A binder for this site on an ArsR family transcriptional regulator from a Gammaproteobacteria bacterium faces a mixed chemical problem. Greasy side chains lie close to acidic ones, and beside them runs a strand with exposed backbone groups. The binder has to cover the greasy surface while leaving the polar groups satisfied.

The target sequence: MDKINLKLLKLVQKDNRLTAEQLGEIIGLSPSACQKRLTRMRSEGIIEADVSVISPKALGLTLTMIVNVTLKREQPQIIDQFKQSMRESDEVMQCFCVTGNTDFVVIVNALDMEHFDKFAQTFLYGNPHIRHFETSIVIDRVKTGFNINIDIDIDIEDN

The starting design, a 93-residue minibinder: SEEEIEEKIEELEDILEDIFEKLDERMEKIAKKHGHHRHGKHARFNGKSFSYYFGKDDEQDPELEKLKKRMYKTLDELFEAMILLQELRRRRQ

Backbone model:
């Protein structure tokens, strides 16, 4: 990863609406050179997505919950079925398969407890392969962004 | 006030502990009546987190439906109060 691509990543991560002309002015490249680099980084998966981040509260989704899920057995087919059910659920914002005493951490947005219970019925206690789940409420979204610290000086060690 | 909200949270937590105990007892009776066994509790609340496992036979029991609706309402109220308390504490800074 060269320094120019790192600079582009730092800029677009902060403001994805910068034009190729604006990026070129900041970096010292032509707009076409900036666009070609960004296109390549998208096609290679270095830039995974370009999306807007929407407030759950603005949509009335006032409950954010963290659900810890433990499966009855560590069978690959059962694990894959649970993963797929989480990908398909509209209420699940994020789901992580983790090490430790629980198998999954699931981040859920809901309107109220009745909405959450409908989700739980379908995807949690309605799933016979789940041994246990425990639900906690998020009371403060202290830091929820996707930003990664990008150190432009990473290439200094490579000379 | 923050003190009033803190007192409300404690009251709601006590009510929820009672609701979840009654839920667990009722679901156990329904499970035994239908010849089902579940190891562990059907419903748990510990002031910070919760879990519950309603079955299809539970949906037809009037006493359980009343407890379920109380659970929804009381949890919604508790979570609203906790979120408000956190918001007020943030504004003090």
């Amino acid at each position: 990863m060269d320094k120019i691509n790192l600079k582009l990543l730092k800029l677009v991560q902060k403001d994805n609406r910068l034009t190729a002309e604006q990026l070129g002015e900041i970096i010292g490249l032509s707009p076409s050179a900036c666009q070609k680099r960004l296109t390549r980084m998208r096609s290679e998966g270095i830039i995974e997505a370009d999306v807007s981040v929407i407030s759950p509260k603005a949509l009335g989704l006032t409950l954010t919950m963290i659900v810890n899920v433990t499966l009855k057995r560590e069978q690959p087919q059962i694990i894959d079925q649970f993963k797929q059910s989480m990908r398909e659920s509209d209420e699940v914002m994020q789901c992580f398969c983790v090490t430790g005493n629980t198998d999954f951490v699931v981040i859920v947005n809901a309107l109220d407890m009745e909405h959450f219970d409908k989700f739980a019925q379908t995807f949690l206690y309605g799933n016979p392969h789940i041994r246990h789940f425990e639900t906690s409420i998020v009371i403060d979204r202290v830091k929820t962004g996707f930003n990664i610290n990008i150190d432009i000086d990473i290439d200094i060690e490579d000379n | 006030s923050e003190e009033e909200i803190e007192e409300k949270i404690e009251e709601l937590e006590d009510i929820l502990e009672d609701i979840f105990e009654k839920l667990d007892e009722r679901m156990e009776k329904i499970a035994k009546k239908h010849g089902h066994h579940r190891h562990g509790k059907h419903a748990r609340f510990n002031g910070k987190s919760f879990s519950y496992y309603f079955g299809k036979d539970d949906e037809q029991d009037p006493e359980l439906e009343k407890l379920k609706k109380r659970m929804y309402k009381t949890l919604d109220e508790l979570f609203e109060a906790m979120i408000l308390l956190q918001e007020l504490r943030r504004r003090r800074q």

The binder lays its second strand against the target's strand around T135, and its third helix across the target's M113 and I139. Every structure and outcome here is a computer prediction of binding, and none is measured. Each round makes substitutions in the current lead, the best design so far. Substituted residues are always the binder's, and the partners they touch are the target's.

Round 1 makes S49G and F54W, both in loops. S49 hydrogen-bonds to E134, while F54 rests on D117 and Y125. Where is this variant predicted to land relative to the starting design?

Result: Below it. G49 only grazes T135, and W54 keeps Y125 but leaves D117. The binder's Y53 also lets go of F133. Glycine has no hydroxyl to offer E134 and makes a loop more flexible, which may matter, though either substitution could be responsible.

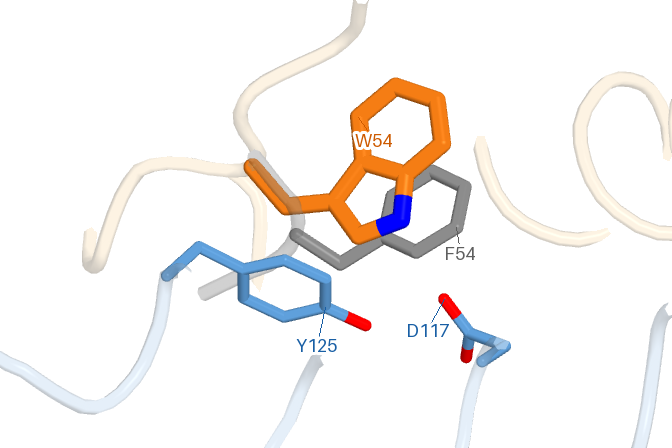
F54W beside the target's D117 and Y125, with the old side chain gray, the new one orange and target residues blue. These views use one predicted model apiece and draw its polar contacts as dashes; the discussion ignores those that don't recur across predictions.

Round 2 pairs F54P with Y72L. F54 lies against D117 and Y125. Y72, on the third helix, touches M113, E114 and D117 and hydrogen-bonds to D117. Is predicted binding lost?

Result: No, it's gained, and this variant becomes the current lead. P54 holds on to Y125, and L72 covers M113 and D117. The binder's Y52 leaves D117, while its Y53 trades a backbone hydrogen bond with F133 for one with I130. Proline may steady the loop and leucine may fit more easily beside M113, but their shares cannot be separated.

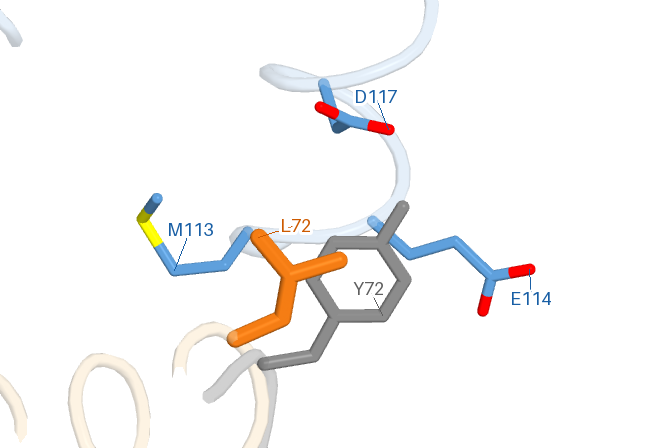
Y72L with the target's M113, E114 and D117.

Round 3 tries D76F and Q86H on the third helix. D76 sits against M113 and hydrogen-bonds to its backbone, and Q86 hydrogen-bonds to D140. In what direction, if any, would predicted binding move?

Result: Sharply downward. F76 reaches L63, D112 and M113, and H86 touches I139 and D140, but both hydrogen bonds disappear. The binder shifts, pulling its F50 off M113 and F116. The added greasy contact seems a poor exchange for polar bonds that may position the helix.

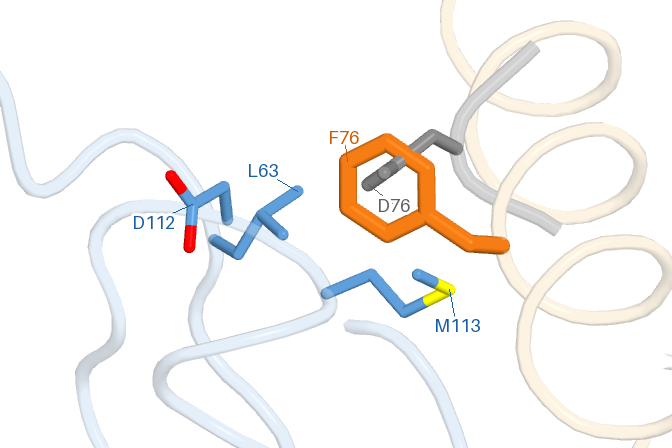
D76F with the target's L63, D112 and M113.

Round 4 combines L72F with D76F. L72 covers M113 and D117, and D76 bonds to the backbone of M113. Is this variant expected to outperform the current lead?

Result: No, it underperforms badly. F72 moves to D117 and Y125, and F76 touches M113 without a hydrogen bond. The binder slips much as in round 3, which casts suspicion on the shared D76F.

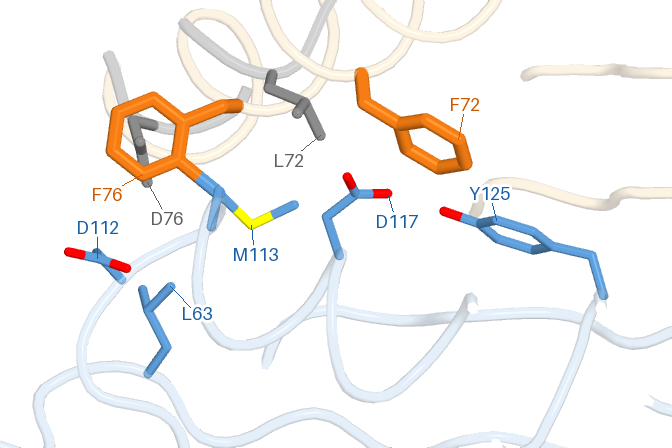
D76F and L72F with the target's L63, D112, M113, D117 and Y125.

Round 5 brings R44H and P54Q. R44, on the first strand, forms a salt bridge with E134, and P54 leans on Y125. Is the pair predicted to help, hurt or be neutral?

Result: Neutral, so the current lead stays. H44 hydrogen-bonds to E134, and Q54 still meets Y125. Each replacement keeps its predecessor's partner, which suggests some tolerance at both positions, although opposing effects could also cancel.

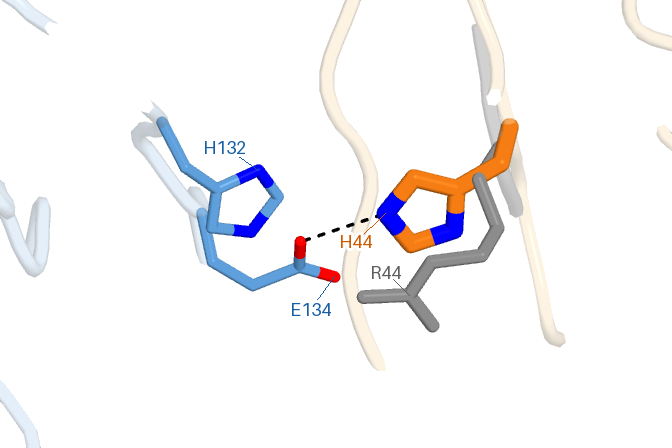
R44H near the target's H132 and E134.

Round 6 introduces Y52M and L75M. Y52, on the second strand, lies against Y125, and L75, on the third helix, against M113. Should the model show tighter or looser binding?

Result: Much looser. Both methionines keep those partners, yet the binder shifts, its R44 loses the salt bridge and its F50 leaves F116. Flexible methionine may brace the interface less well than a ring or a branched side chain, but the direct contacts do not explain so large a drop.

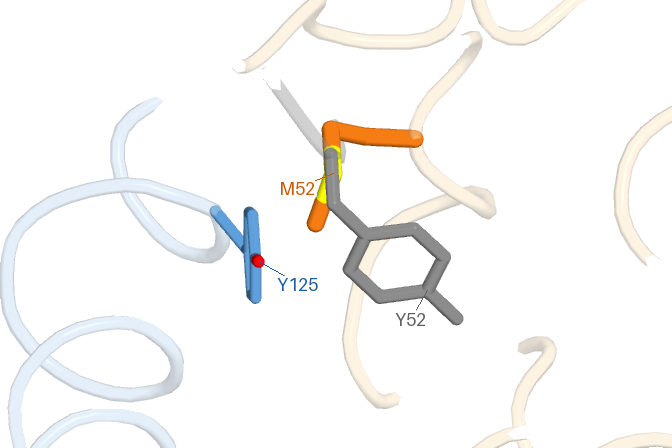
Y52M beside the target's Y125.

Round 7 makes D76I and Q86V. The original residues hydrogen-bond to the M113 backbone and to D140, respectively. Where does the prediction place this variant relative to the current lead?

Result: Far below it. I76 touches M113 and V86 touches I139, but neither side chain can hydrogen-bond, and the binder slides as in rounds 3 and 4. Two different greasy residues at 76 now accompany the same displacement, pointing to a need for a polar group there.

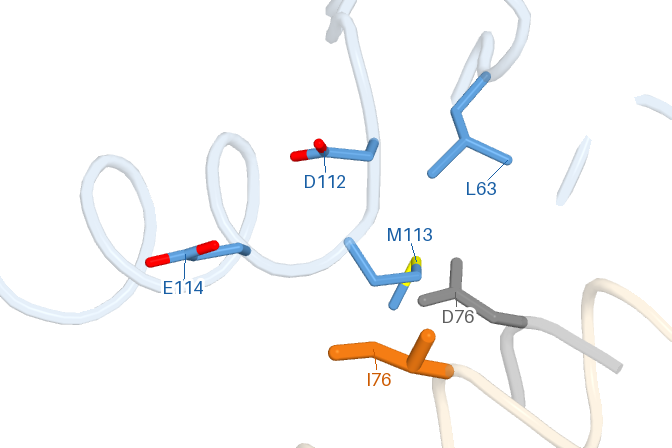
D76I with the target's L63, D112, M113 and E114.

Round 8 tests S49A and Y52R. S49 hydrogen-bonds to E134 and touches S136, while Y52 rests on Y125. Does the model lose binding?

Result: Yes, predicted binding declines steeply. Neither new residue finds a lasting partner. The binder settles differently, with its H42 pairing with the backbone of F133 and its F50 giving up the backbone bond to T135. Removing both a hydroxyl and a ring probably leaves too little to hold the strand in register.

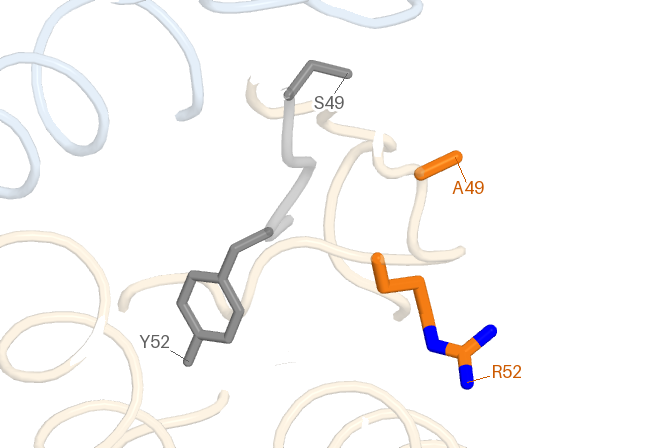
S49A and Y52R, with the old binder laid onto the new pose and no target residue close enough to draw.

Round 9 joins S49K to I83L. S49 bonds to E134, while I83, on the third helix, only brushes T62, V138 and I139. Which way, if at all, would computed binding move?

Result: Downward, by a wide margin. L83 settles against I139, and K49 touches E134 without a hydrogen bond or salt bridge. The binder's R44 loses its own bridge to E134. An opposite charge is apparently not enough, perhaps because lysine is too long to reproduce serine's geometry.

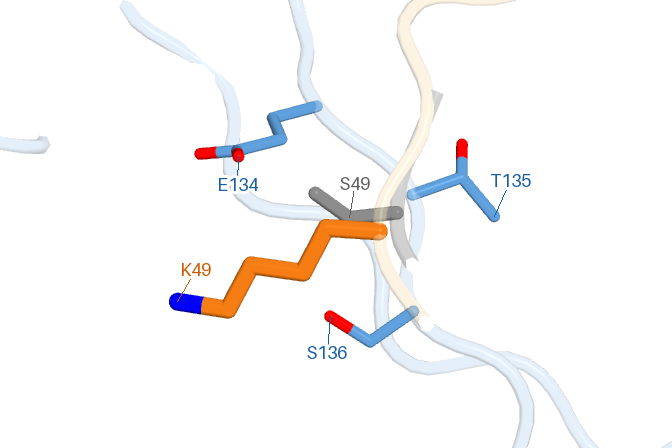
S49K with the target's E134, T135 and S136.

Round 10 applies N46Y and F50L. N46, in a loop, scarcely reaches E134. F50, on the second strand, nestles among M65, M113, F116 and T135 and pairs with the T135 backbone. Does this variant outperform the current lead in the prediction?

Result: No, it falls far short. Y46 has no stable contact. L50 keeps the backbone bond but loses the side-chain packing, and the binder shifts. Leucine is greasy too, so the likely shortfall is the reach and flat shape of the ring.

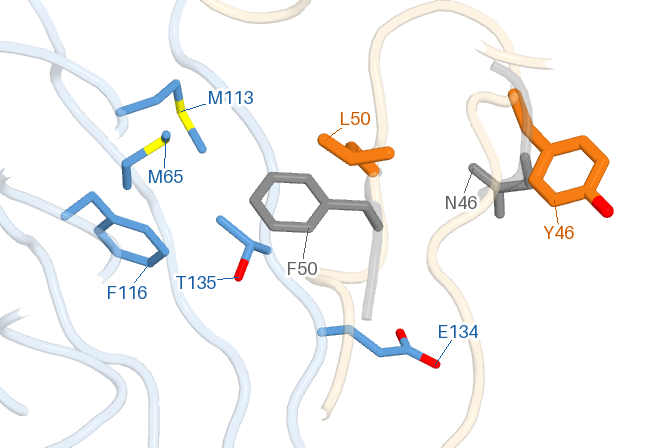
F50L and N46Y with the target's M65, M113, F116, E134 and T135.

Round 11 makes K48R and L72F. K48, in a loop, lightly touches T135 and S136, and L72 covers M113 and D117. How would the model rate the pair: helps, hurts or neutral?

Result: Hurts. R48 remains at the margin, and F72 keeps both of leucine's partners. However, the binder's F79 loses M113 and its D76 sits close to the like-charged D112. A ring at 72 may nudge the helix out of place, which would fit rounds 2 and 4 as well.

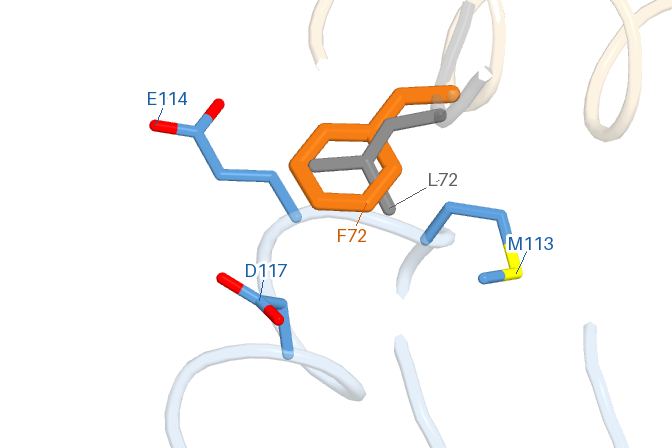
L72F with the target's M113, E114 and D117.

Round 12 pairs S51W with F79E. S51, on the second strand, hydrogen-bonds to the F133 backbone. F79, on the third helix, lies on M65, M113 and I137. Is predicted binding tighter or looser?

Result: Far looser. W51 finds no steady partner, E79 sits against L63 and I137, and the binder moves. Pressing a carboxylate against greasy residues costs it water, a plausible penalty on top of the lost serine bond.

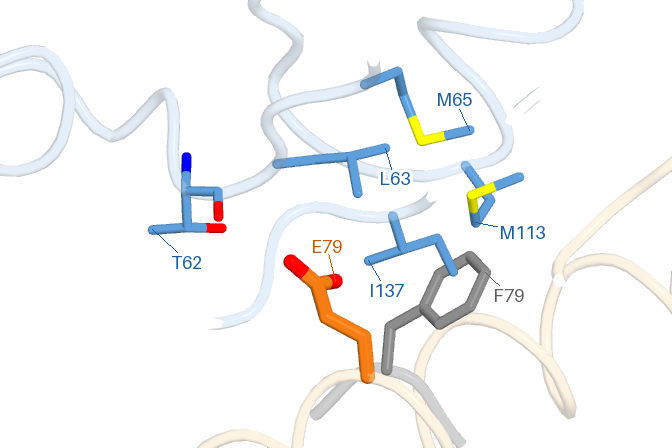
F79E with the target's T62, L63, M65, M113 and I137.

Round 13 brings Y53R and D76N. Y53, in a loop, touches Y125, I130 and F133 and hydrogen-bonds to the backbone of N127 and I130. D76 bonds to the M113 backbone. Where should this variant land in the model, relative to the current lead?

Result: Above it, and it becomes the current lead, carrying both substitutions forward. R53 keeps tyrosine's partners and adds a bond to the Y125 backbone. N76 retains the M113 bond and gains one to E114. Arginine's several donors probably suit the loop's carbonyls, while asparagine stays polar without bringing a negative charge near D112 and E114. Either or both may supply the gain.

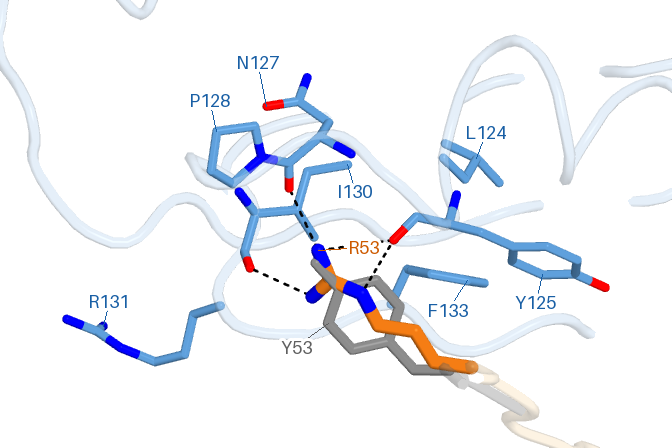
Y53R among the target's Y125, N127, I130 and F133.

Round 14 tries F50Q and F79I. F50 contacts M65, M113, F116 and T135, and F79 rests on M113 and I137. Is binding lost in the prediction?

Result: Yes, it declines heavily. I79 keeps both partners and adds L63. Q50 hydrogen-bonds with T135 but abandons the greasy cluster, and the binder's S49 loses E134. The missing ring at 50 looks the likelier cause.

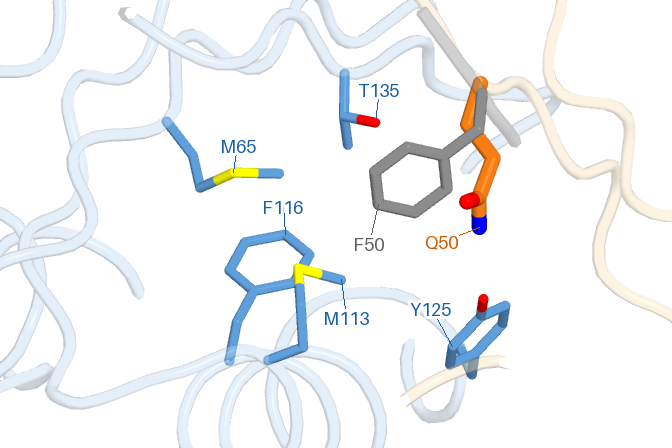
F50Q with the target's M65, M113, F116, Y125 and T135.

Round 15 combines N46R with F50I. N46 just brushes E134, and F50 occupies the cluster of M65, M113 and F116. In what direction, if any, is binding expected to move?

Result: Steeply downward. R46 makes no lasting contact, I50 retains only the backbone pairing with T135, and the binder's R53 loses its bonds to N127 and I130. Like leucine and glutamine, isoleucine seems unable to fill the space that phenylalanine does.

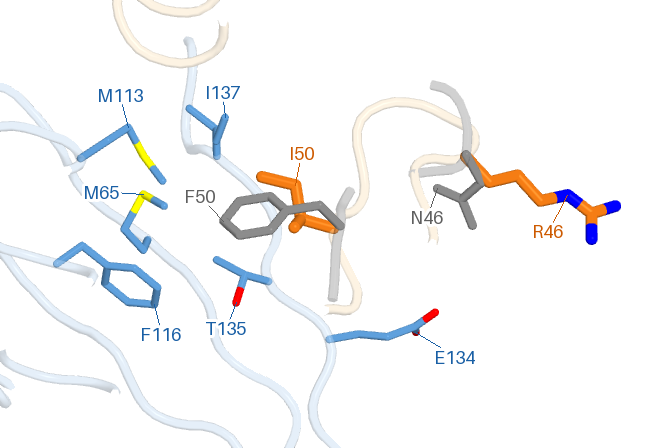
F50I and N46R with the target's M65, M113, F116, E134, T135 and I137.

Round 16 makes D14E on the first helix and E59L on the second. Neither original residue has a steady target contact in the current lead. Is the variant predicted to outperform it?

Result: No, they perform alike, and the current lead is kept. The new residues also stay clear of the target, which probably explains why so little changes.

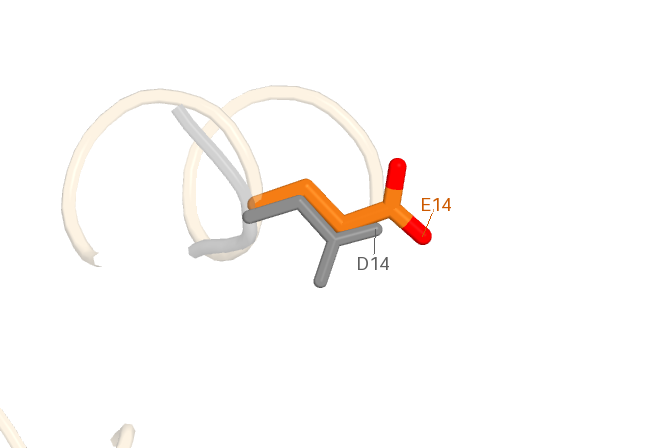
D14E, with no target residue close enough to draw.

Round 17 tests S49L and K68E. S49 hydrogen-bonds to E134, and K68, on the third helix, forms a salt bridge with D117. Does the pair help, hurt or leave predicted binding unchanged?

Result: It hurts greatly. L49 touches S136 instead of E134, and E68 places a negative charge beside D117. One substitution removes a hydrogen bond and the other turns attraction into repulsion, so both plausibly contribute.

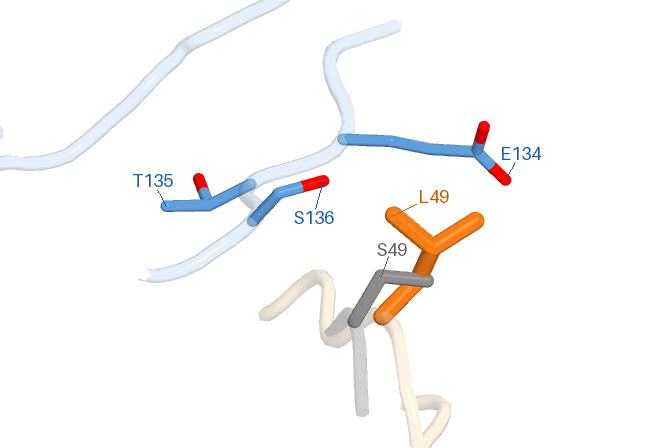
S49L with the target's E134, T135 and S136.

Round 18 introduces Y52L and Q86A. Y52 lies against Y125, and Q86 hydrogen-bonds to D140. Is modelled binding tighter or looser afterward?

Result: Looser. L52 still touches Y125, but A86 hardly reaches I139 and D140. The binder's R53 loses its backbone bonds to Y125, N127 and I130, suggesting that the ring at 52 helps position its neighbor.

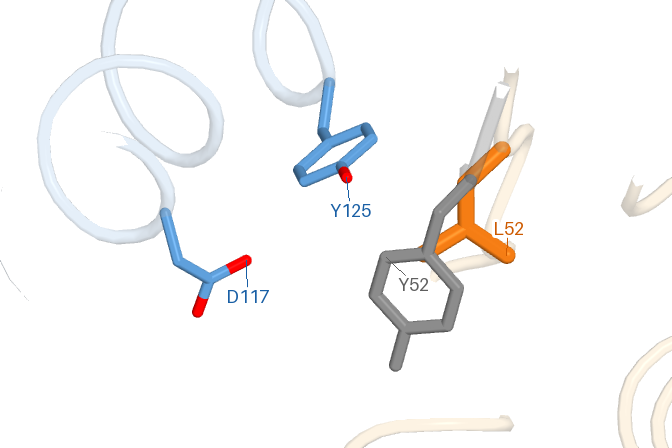
Y52L with the target's D117 and Y125.

The best design overall comes from round 13 and carries Y53R, F54P, Y72L and D76N. It is predicted to bind far better than the starting design, with a confidently modelled interface.

Its sequence: SEEEIEEKIEELEDILEDIFEKLDERMEKIAKKHGHHRHGKHARFNGKSFSYRPGKDDEQDPELEKLKKRMLKTLNELFEAMILLQELRRRRQ

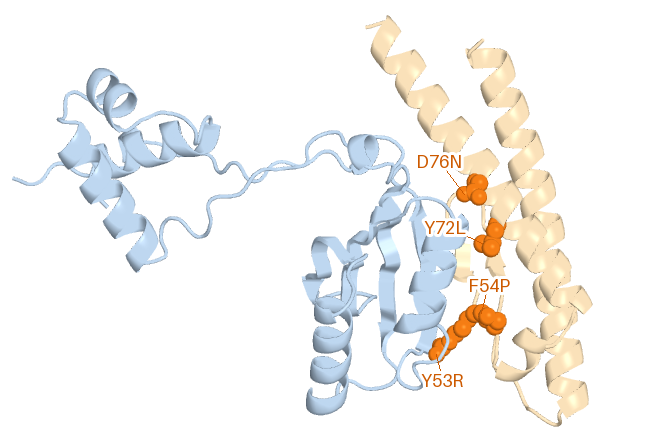
The final complex, with the target pale blue, the binder pale orange and the side chains that differ from the start as orange spheres.

Substitutions always came in pairs, so the preferences at single positions are inferences. On and around the binder's second strand, the predictions favor phenylalanine at 50, reaching the target's M65, M113 and F116 while its backbone pairs with T135. They favor a small hydroxyl at 49 for E134, tyrosine at 52 against Y125, and arginine at 53 for the backbone of the target's Y125–I130 loop. Proline works at 54, where glutamine also appears tolerated.

Along the third helix, the predictions favor greasy side chains, with L72, L75 and F79 around the target's M113 and M82 against its I139. Polar partners sit among them: a positive charge at 68 for D117, a neutral amide at 76 for E114 and the M113 backbone, and glutamine at 86 and arginine at 90 for D140. They argue against losing the ring at 50 or 52, replacing serine at 49, putting a ring at 72 or a greasy residue at 76, and placing a negative charge at 68 or 79.